Nanobody design against an ASPIC/UnbV domain-containing protein

Target, from an Acidobacteriota bacterium: MNGPAYLLRNDGGNADHWMEIKTVGRESNRDGIGARVEVRTGAERQIDEVRSGGSYLSQNDLRLHFGLGSHVMVDEVTLRWPSGRVDRLRKVPANRLIIVEEGKGLVRAQP

Starting nanobody, numbered sequentially along the chain: QVQLQESGGGLEQAGDSLRLSCAASGLTISNYDMGWFRQAPGKEREFVAYINSNGRFAYYTNSVKGRFTISRDNAKNTVYLQMNSLKPEDTAVYYCARYNLIADIESEEDVDYWGQGTQVTVSS

Here is the predicted structure of the unmutated complex.
């Protein structure tokens, strides 16, 4: 794809790794709004929260995006749901969307 | 009908190299992440190496990092493990694995197809 340059940055195999996470609530609201998600790669940790968007376009995309730099794998994903439940995933390969359901863990992954 | 078949195992001396192959039949592997596990006598099967579906990313257990290389040739429906600088501790049955859904690449629970295994023996 050769859209605007801001969409395509190829620094070889050691940069621009990523993970997207979509939450599906059960005891919590269906979209998992309010879930806190922590991604750990080595000693580095990133935390984000699922929030409803303010505009029409943002309301249809509740996926969290994590830049992983040179890491090809996430060592741990911790999801703290609004219900108080905590789910954990370990050793998850990068460069994919994962769908995590409260209480069930990873239910789908898309490269 | 669906089968992963390893080959290339054998008896080697410490310091030697060996290449294992895993050929899939009755299925294609091109859209699946793949891996190698091994089981030494009297021990549980352990993770060795992982490679993603397009072959661009690999991950290794610490004891083989720098010595082993996983690769794949999707056109030949085959995964490889190049094993350099072999040590007696590498002695094990080596199993090819196809992952289905990965929450832990080191866990056997995410493997949906196993090969039959090939014996690698490394003498000192």
């Amino acid at each position: 794809m050769n859209g605007p340059a801001y969409l395509l940055r190829n620094d070889g195999g050691n940069a621009d790794h990523w993970m997207e996470i979509k939450t599906v609530g059960r005891e919590s609201n269906r979209d998992g709004i309010g879930a806190r998600v922590e991604v750990r790669t080595g000693a580095e940790r990133q935390i984000d929260e699922v929030r409803s968007g303010g505009s029409y376009l943002s309301q249809n995309d509740l996926r969290l995006h994590f830049g992983l730099g040179s890491h090809v794998m996430v060592d741990e994903v911790t999801l703290r749901w609004p219900s108080g439940r905590v789910d954990r995933l370990r050793k998850v390969p990068a460069n994919r969307l994962i769908i995590v359901e409260e209480g069930k863990g990873l239910v789908r992954a898309q490269p | 009908q669906v089968q992963l078949q390893e080959s290339g195992g054998g008896l080697e001396q410490a310091g030697d190299s060996l290449r294992l192959s895993c050929a899939a039949s009755g299925l294609t592997i091109s859209n699946y992440d793949m891996g190698w596990f091994r089981q030494a006598p009297g021990k549980e099967r352990e993770f060795v190496a992982y490679i993603n579906s397009n072959g661009r990313f690999a991950y290794y257990t610490n004891s083989v990092k720098g010595r082993f290389t996983i690769s794949r040739d999707n056109a030949k429906n085959t995964v490889y493990l190049q094993m350099n600088s072999l040590k007696p501790e590498d002695t094990a049955v080596y199993y090819c694995a196809r992952y289905n859904l990965i929450a832990d690449i080191e866990s056997e629970e995410d493997v949906d197809y196993w090969g039959q295994g090939t014996q690698v023996t490394v003498s000192s």

All structures and outcomes here were computed, and none has been tested experimentally.

Round 1. The starting nanobody, the first parent sequence, received Y59H and D104Y. Y59 in CDR2 had rested on target M73, while D104 in CDR3 had lain against target R90 and K91, holding R90 through a backbone hydrogen bond and a salt bridge. The pair was predicted to destabilize the complex and was dropped. No reliable pose emerged, and either mutation could have been responsible.

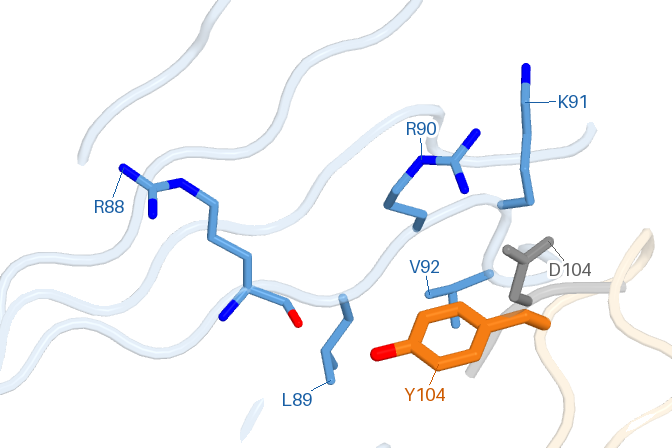
D104Y overlaid on the parent pose near target R90 and K91, with the old side chain gray, the new one orange and target residues blue. In every panel, a dashed line is a polar contact in that particular model; a bond that most other predictions lack is treated as absent in the text.

Round 2. N54D changed a CDR2 residue without steady target contact, and A103P changed a CDR3 residue whose backbone hydrogen-bonded to that of target R90. Together they were predicted to destabilize the complex. The binder's placement became uncertain. Proline lacks an amide hydrogen and may have disturbed the backbone pairing, though it was not tested alone.

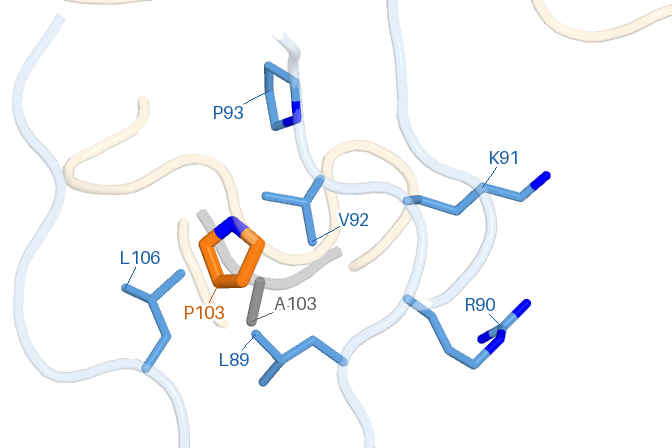
A103P overlaid on the parent pose near target L89, R90 and K91.

Round 3. Y59W and D104W put tryptophans at the positions facing target M73 and R90/K91. The prediction was a less stable complex, with no dependable pose. One or both rings may have been too bulky.

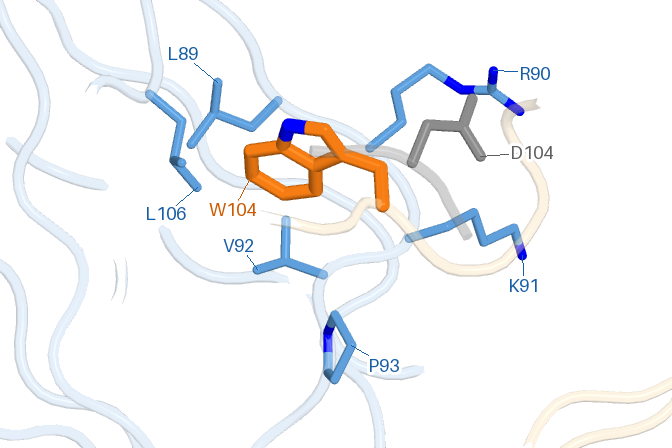
D104W overlaid on the parent pose near target R90 and K91.

Round 4. D33L replaced the CDR1 aspartate that formed a salt bridge with target R96, and L101Y replaced a CDR3 leucine lying on target L106, V107 and R108. These mutations were predicted to destabilize the complex, and the binding mode was unresolved. Leucine cannot pair with arginine's charge, which may have contributed.

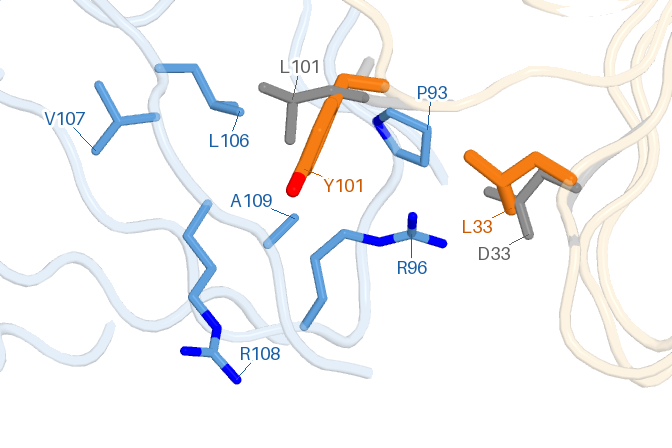
L101Y and D33L overlaid on the parent pose near target R96 and L106 to R108.

Round 5. L101Y was next combined with Y50W in CDR2, where the tyrosine had touched target P93 and hydrogen-bonded to R96. Destabilization was predicted. Without a trustworthy pose, there were no contacts to explain it.

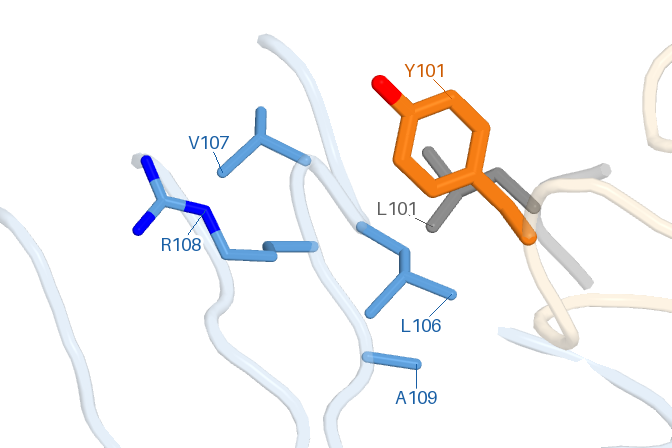
L101Y beside target L106, V107 and R108.

Round 6. L101F alone exchanged the leucine on target L106 to R108 for an aromatic ring. It was predicted to destabilize the complex, leaving the docking uncertain. In this parent sequence, the site may have suited the shape of leucine better.

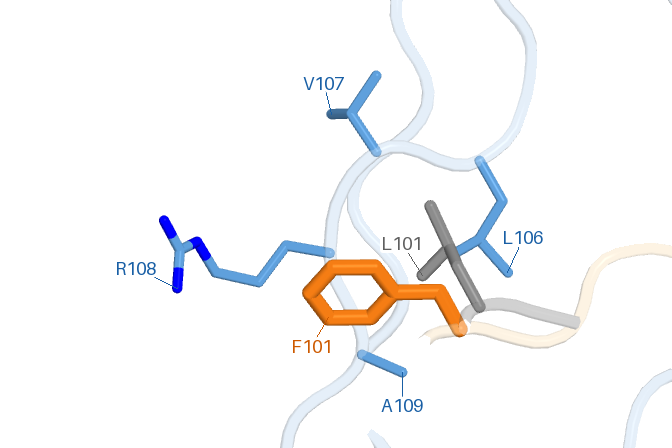
L101F beside target L106 to A109.

Round 7. Y50M removed the ring and hydroxyl facing target P93 and R96, while L101I moved the branch point of the side chain on target L106 to R108. The modelled complex was less stable and had no well-defined pose. Both residues remained hydrophobic, so that property alone was apparently insufficient.

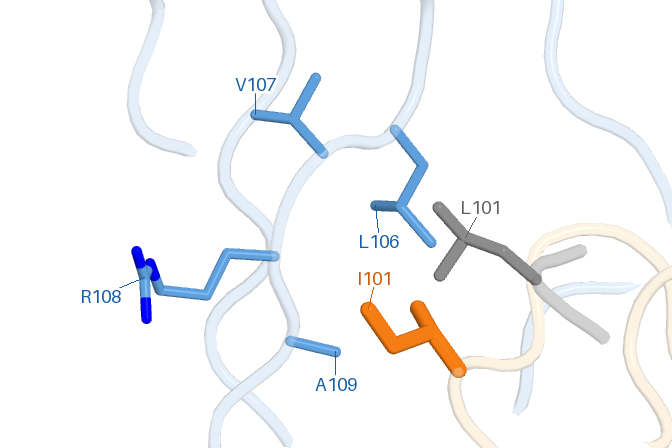
L101I beside target L106, V107 and R108.

Round 8. I105A and E106R altered neighbors in CDR3. I105 had covered target M73 and P93 and paired its backbone with K91, and binder E106 had leaned on that same lysine. The mutations were predicted to destabilize the complex, and no convincing pose remained. Lost hydrophobic contact or a positive charge beside K91 could each account for this.

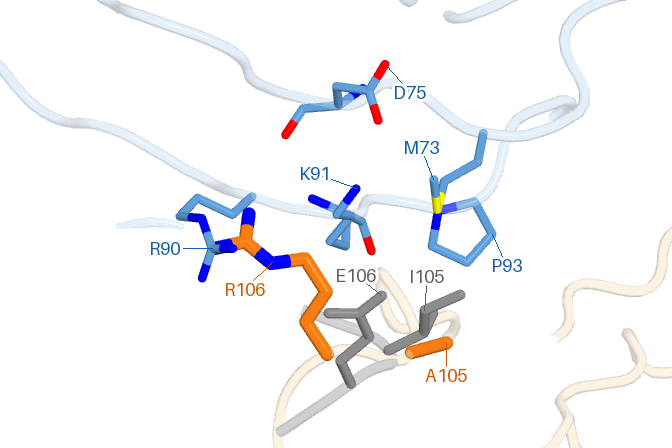
I105A and E106R overlaid on the parent pose near target M73, K91 and P93.

Round 9. I105Y alone placed a larger, aromatic residue where isoleucine had met target M73, K91 and P93. The outcome was predicted destabilization, with the binder's position unsettled. A flat ring probably fitted this spot less well than a compact aliphatic group.

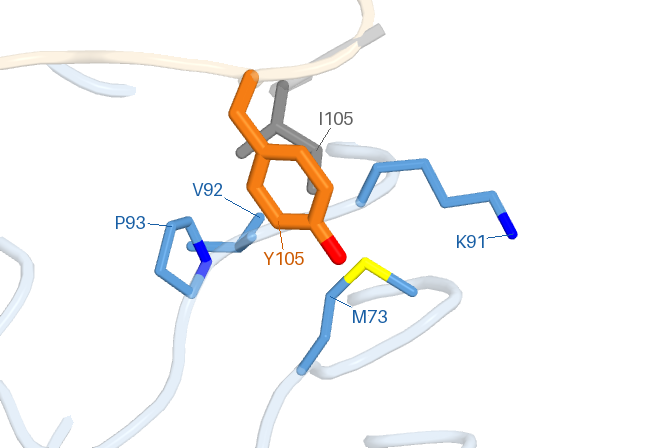
I105Y overlaid on the parent pose near target M73, K91 and P93.

Round 10. Y50W enlarged the residue contacting target P93 and R96, and A103L enlarged the one backbone-paired with target R90. This combination was predicted to destabilize the complex, so the starting sequence remained the parent. No reliable pose was available to show which mutation mattered.

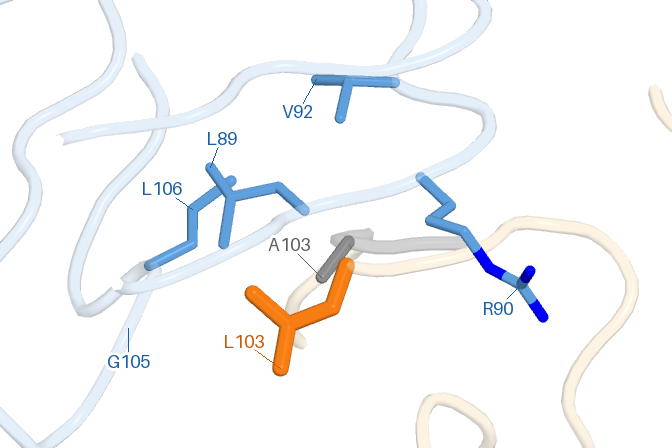
A103L beside target L89, R90 and L106.

Round 11. D104Q substituted a longer, neutral amide for the aspartate that lay on target R90 and K91 and bound R90 by backbone and charge. It was predicted to stabilize the complex and joined the parent sequence. Q104 rested on target L89 and hydrogen-bonded to the R90 backbone, and the pose shifted. Binder I105 gained packing against K91, while Y50 lost its hydrogen bond to target R96 and F57 left target H17 and N95. The salt bridge was evidently dispensable, perhaps because glutamine could combine nonpolar contact with hydrogen bonding along the strand.

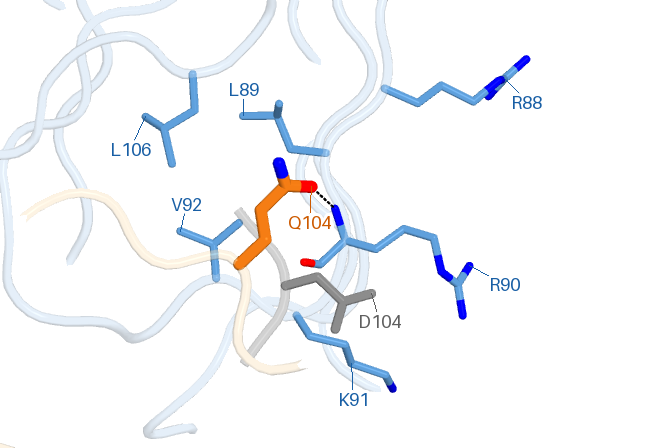
D104Q beside target L89, R90 and K91.

Round 12. I102A and A103V shrank one CDR3 side chain and enlarged the next. In the shifted pose, I102 had lain on target L106, V107 and R108, and A103 on target P93. The pair was predicted to stabilize the complex greatly, and both mutations were carried forward. A102 kept L106 and R108 but no longer reached V107, while V103 stayed on P93. Relief of crowding or fuller coverage of the proline may have helped, but the contacts changed too little to explain so large a gain.

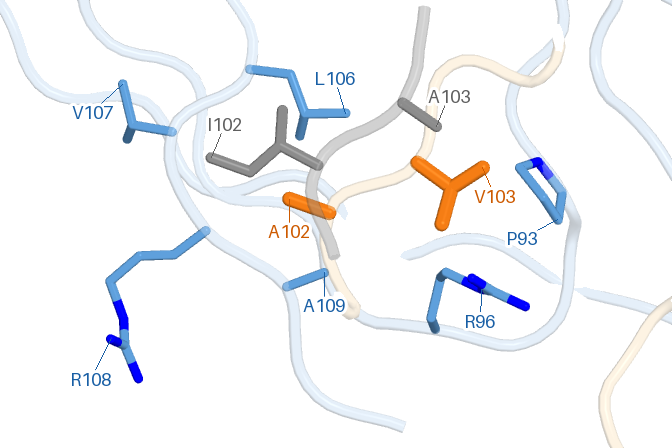
I102A and A103V near target P93 and L106 to R108.

Round 13. Y59F removed the hydroxyl from a tyrosine that now touched target M73 and K91 and hydrogen-bonded to K91. Predicted to destabilize the complex, it was not kept. F59 retained its packing against both residues but lost the hydrogen bond, suggesting that the hydroxyl was useful.

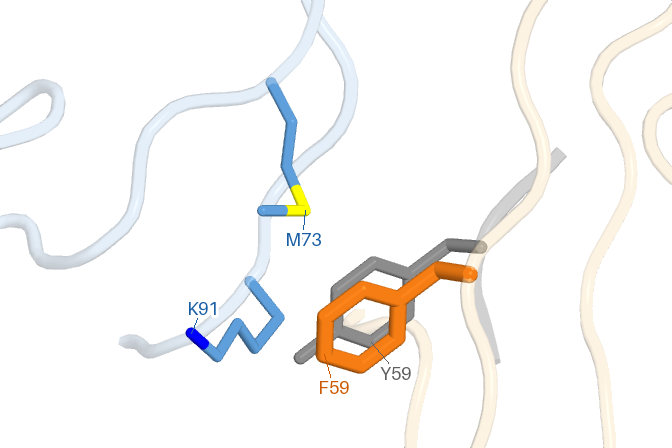
Y59F beside target M73 and K91.

Round 14. L101F was paired with D110N, also in CDR3. By now L101 made a hydrogen bond from its backbone to target R96, and D110 had no persistent target contact. The two were predicted to stabilize the complex and entered the parent sequence. F101 preserved the hydrogen bond and reached target A109 and P111, while N110 only grazed target L106. The contrast with round 6 may reflect a shifted loop offering the ring a different nonpolar surface, although D110N could also have contributed.

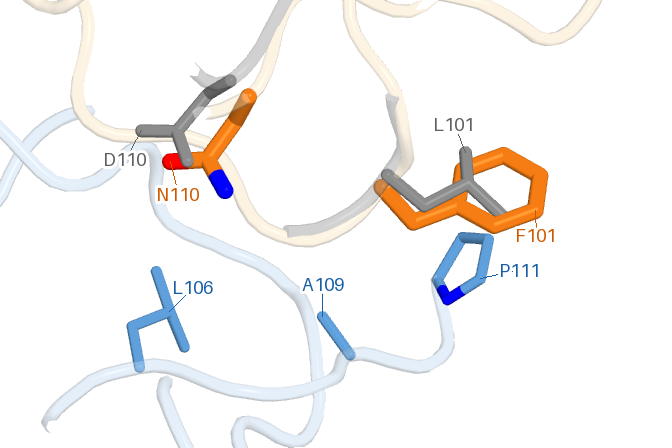
L101F and D110N near target L106, A109 and P111.

Round 15. A102F added a ring at the alanine facing target L106 and R108, and Q104I replaced the glutamine on target L89 and the R90 backbone. A large destabilization was predicted, and the pose became unreliable. Crowding at binder position 102 and loss of the amide at 104 were both plausible causes.

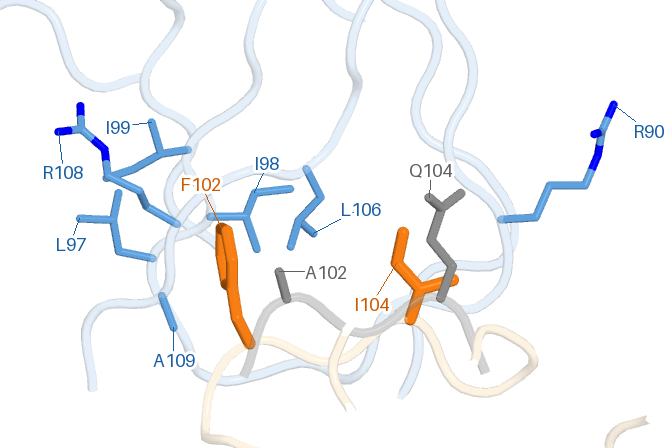
A102F and Q104I near target R90, L106 and R108.

Round 16. Q104N kept the amide but shortened the side chain contacting target L89 and R90 by one methylene. This mutation was predicted to destabilize the complex severely, with no credible pose. Reach probably mattered, since asparagine is about as short as the original aspartate.

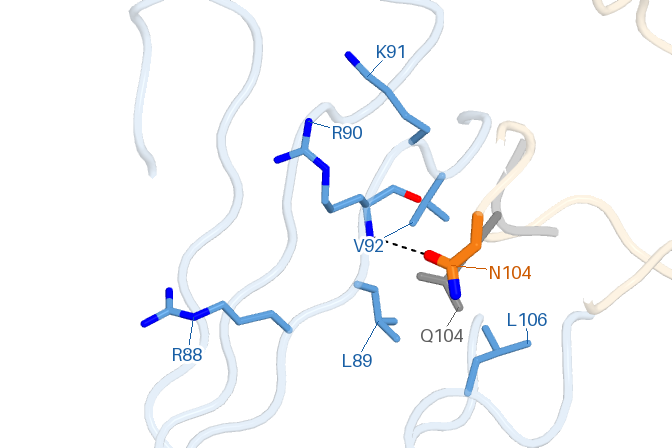
Q104N beside target L89, R90 and K91.

Round 17. F101R introduced a positive charge where the ring had met target A109 and P111 and the backbone had bonded to R96. I105F enlarged the residue on target M73, K91 and P93. The complex was predicted to be far less stable, and its geometry was unresolved. Arginine may have been repelled by target R96 or R108, and a ring at binder position 105 may have fitted poorly, as in round 9.

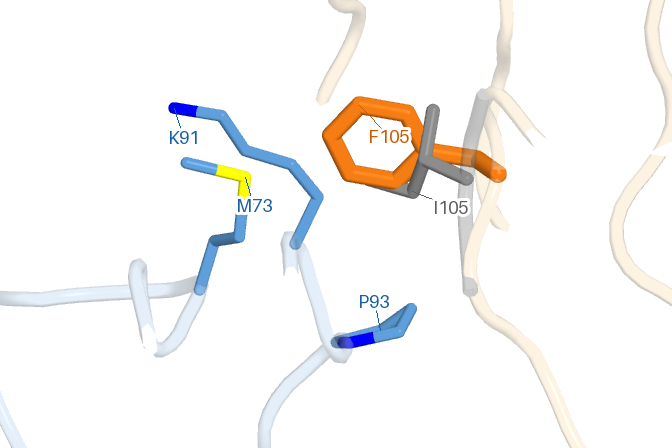
I105F overlaid on the parent pose near target M73, K91 and P93.

Round 18. N52F and F57Y both changed CDR2, where N52 had no lasting target contact and F57 sat on target V72 and M73. They were predicted to destabilize the complex and were set aside. F52 reached target V72 and P93, while Y57 kept V72 but exchanged M73 for H17. The added ring may have displaced its neighbor, so new contacts did not guarantee a better fit.

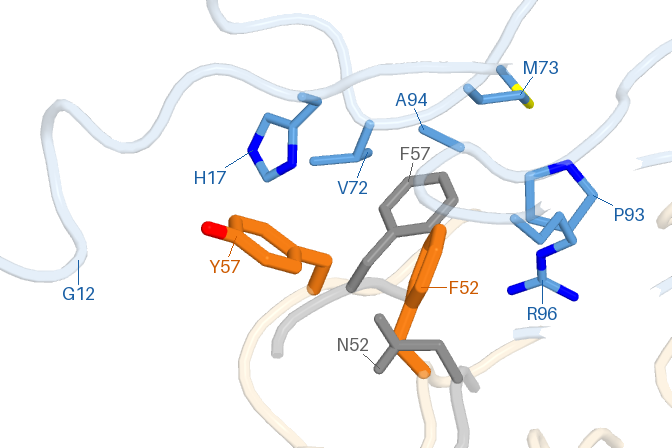
F57Y and N52F near target H17, V72, M73 and P93.

The best design came from round 14 and carried L101F, I102A, A103V, D104Q and D110N. It was predicted to form a far more stable complex than the starting nanobody, with a confidently modelled interface.

Final nanobody: QVQLQESGGGLEQAGDSLRLSCAASGLTISNYDMGWFRQAPGKEREFVAYINSNGRFAYYTNSVKGRFTISRDNAKNTVYLQMNSLKPEDTAVYYCARYNFAVQIESEENVDYWGQGTQVTVSS

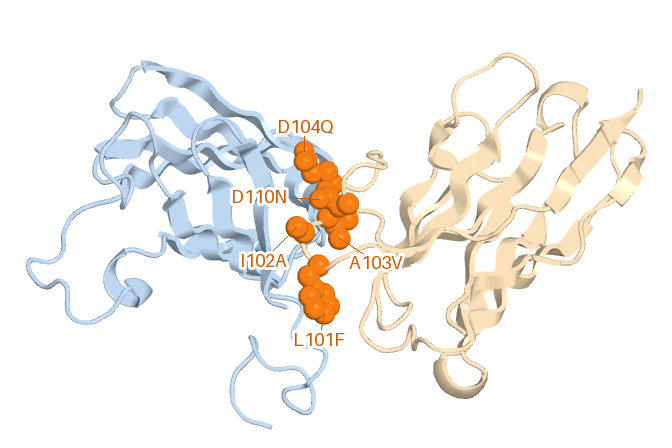
The whole final complex, with the target pale blue, the binder pale orange and side chains that differ from the start as orange spheres.

Overall, the predictions favored a CDR3 fitted closely along the target strand from L89 to P93. Binder position 104 did best with glutamine, long enough to touch L89 while hydrogen-bonding to the R90 backbone. Position 105 favored isoleucine, covering M73, K91 and P93 with its backbone paired to K91. Alanine at 102 against target L106 and R108 and valine at 103 against P93 were favored as a pair. Phenylalanine at 101, on target A109 and P111, was favored only in the later loop and together with N110.

Outside CDR3, the modelled interface kept binder D33 paired with target R96, Y50 on P93, F57 on V72 and M73, and Y59 on M73 and K91. Tyrosine was preferred to phenylalanine at 59, although its hydrogen bond was not seen in the final model. The predictions argued most directly against a shorter side chain at binder position 104 and a tyrosine at 105. Aromatic residues at 52, 102 and 104, proline at 103, and arginine at 101 or 106 were also disfavored, but each was tested only alongside another mutation.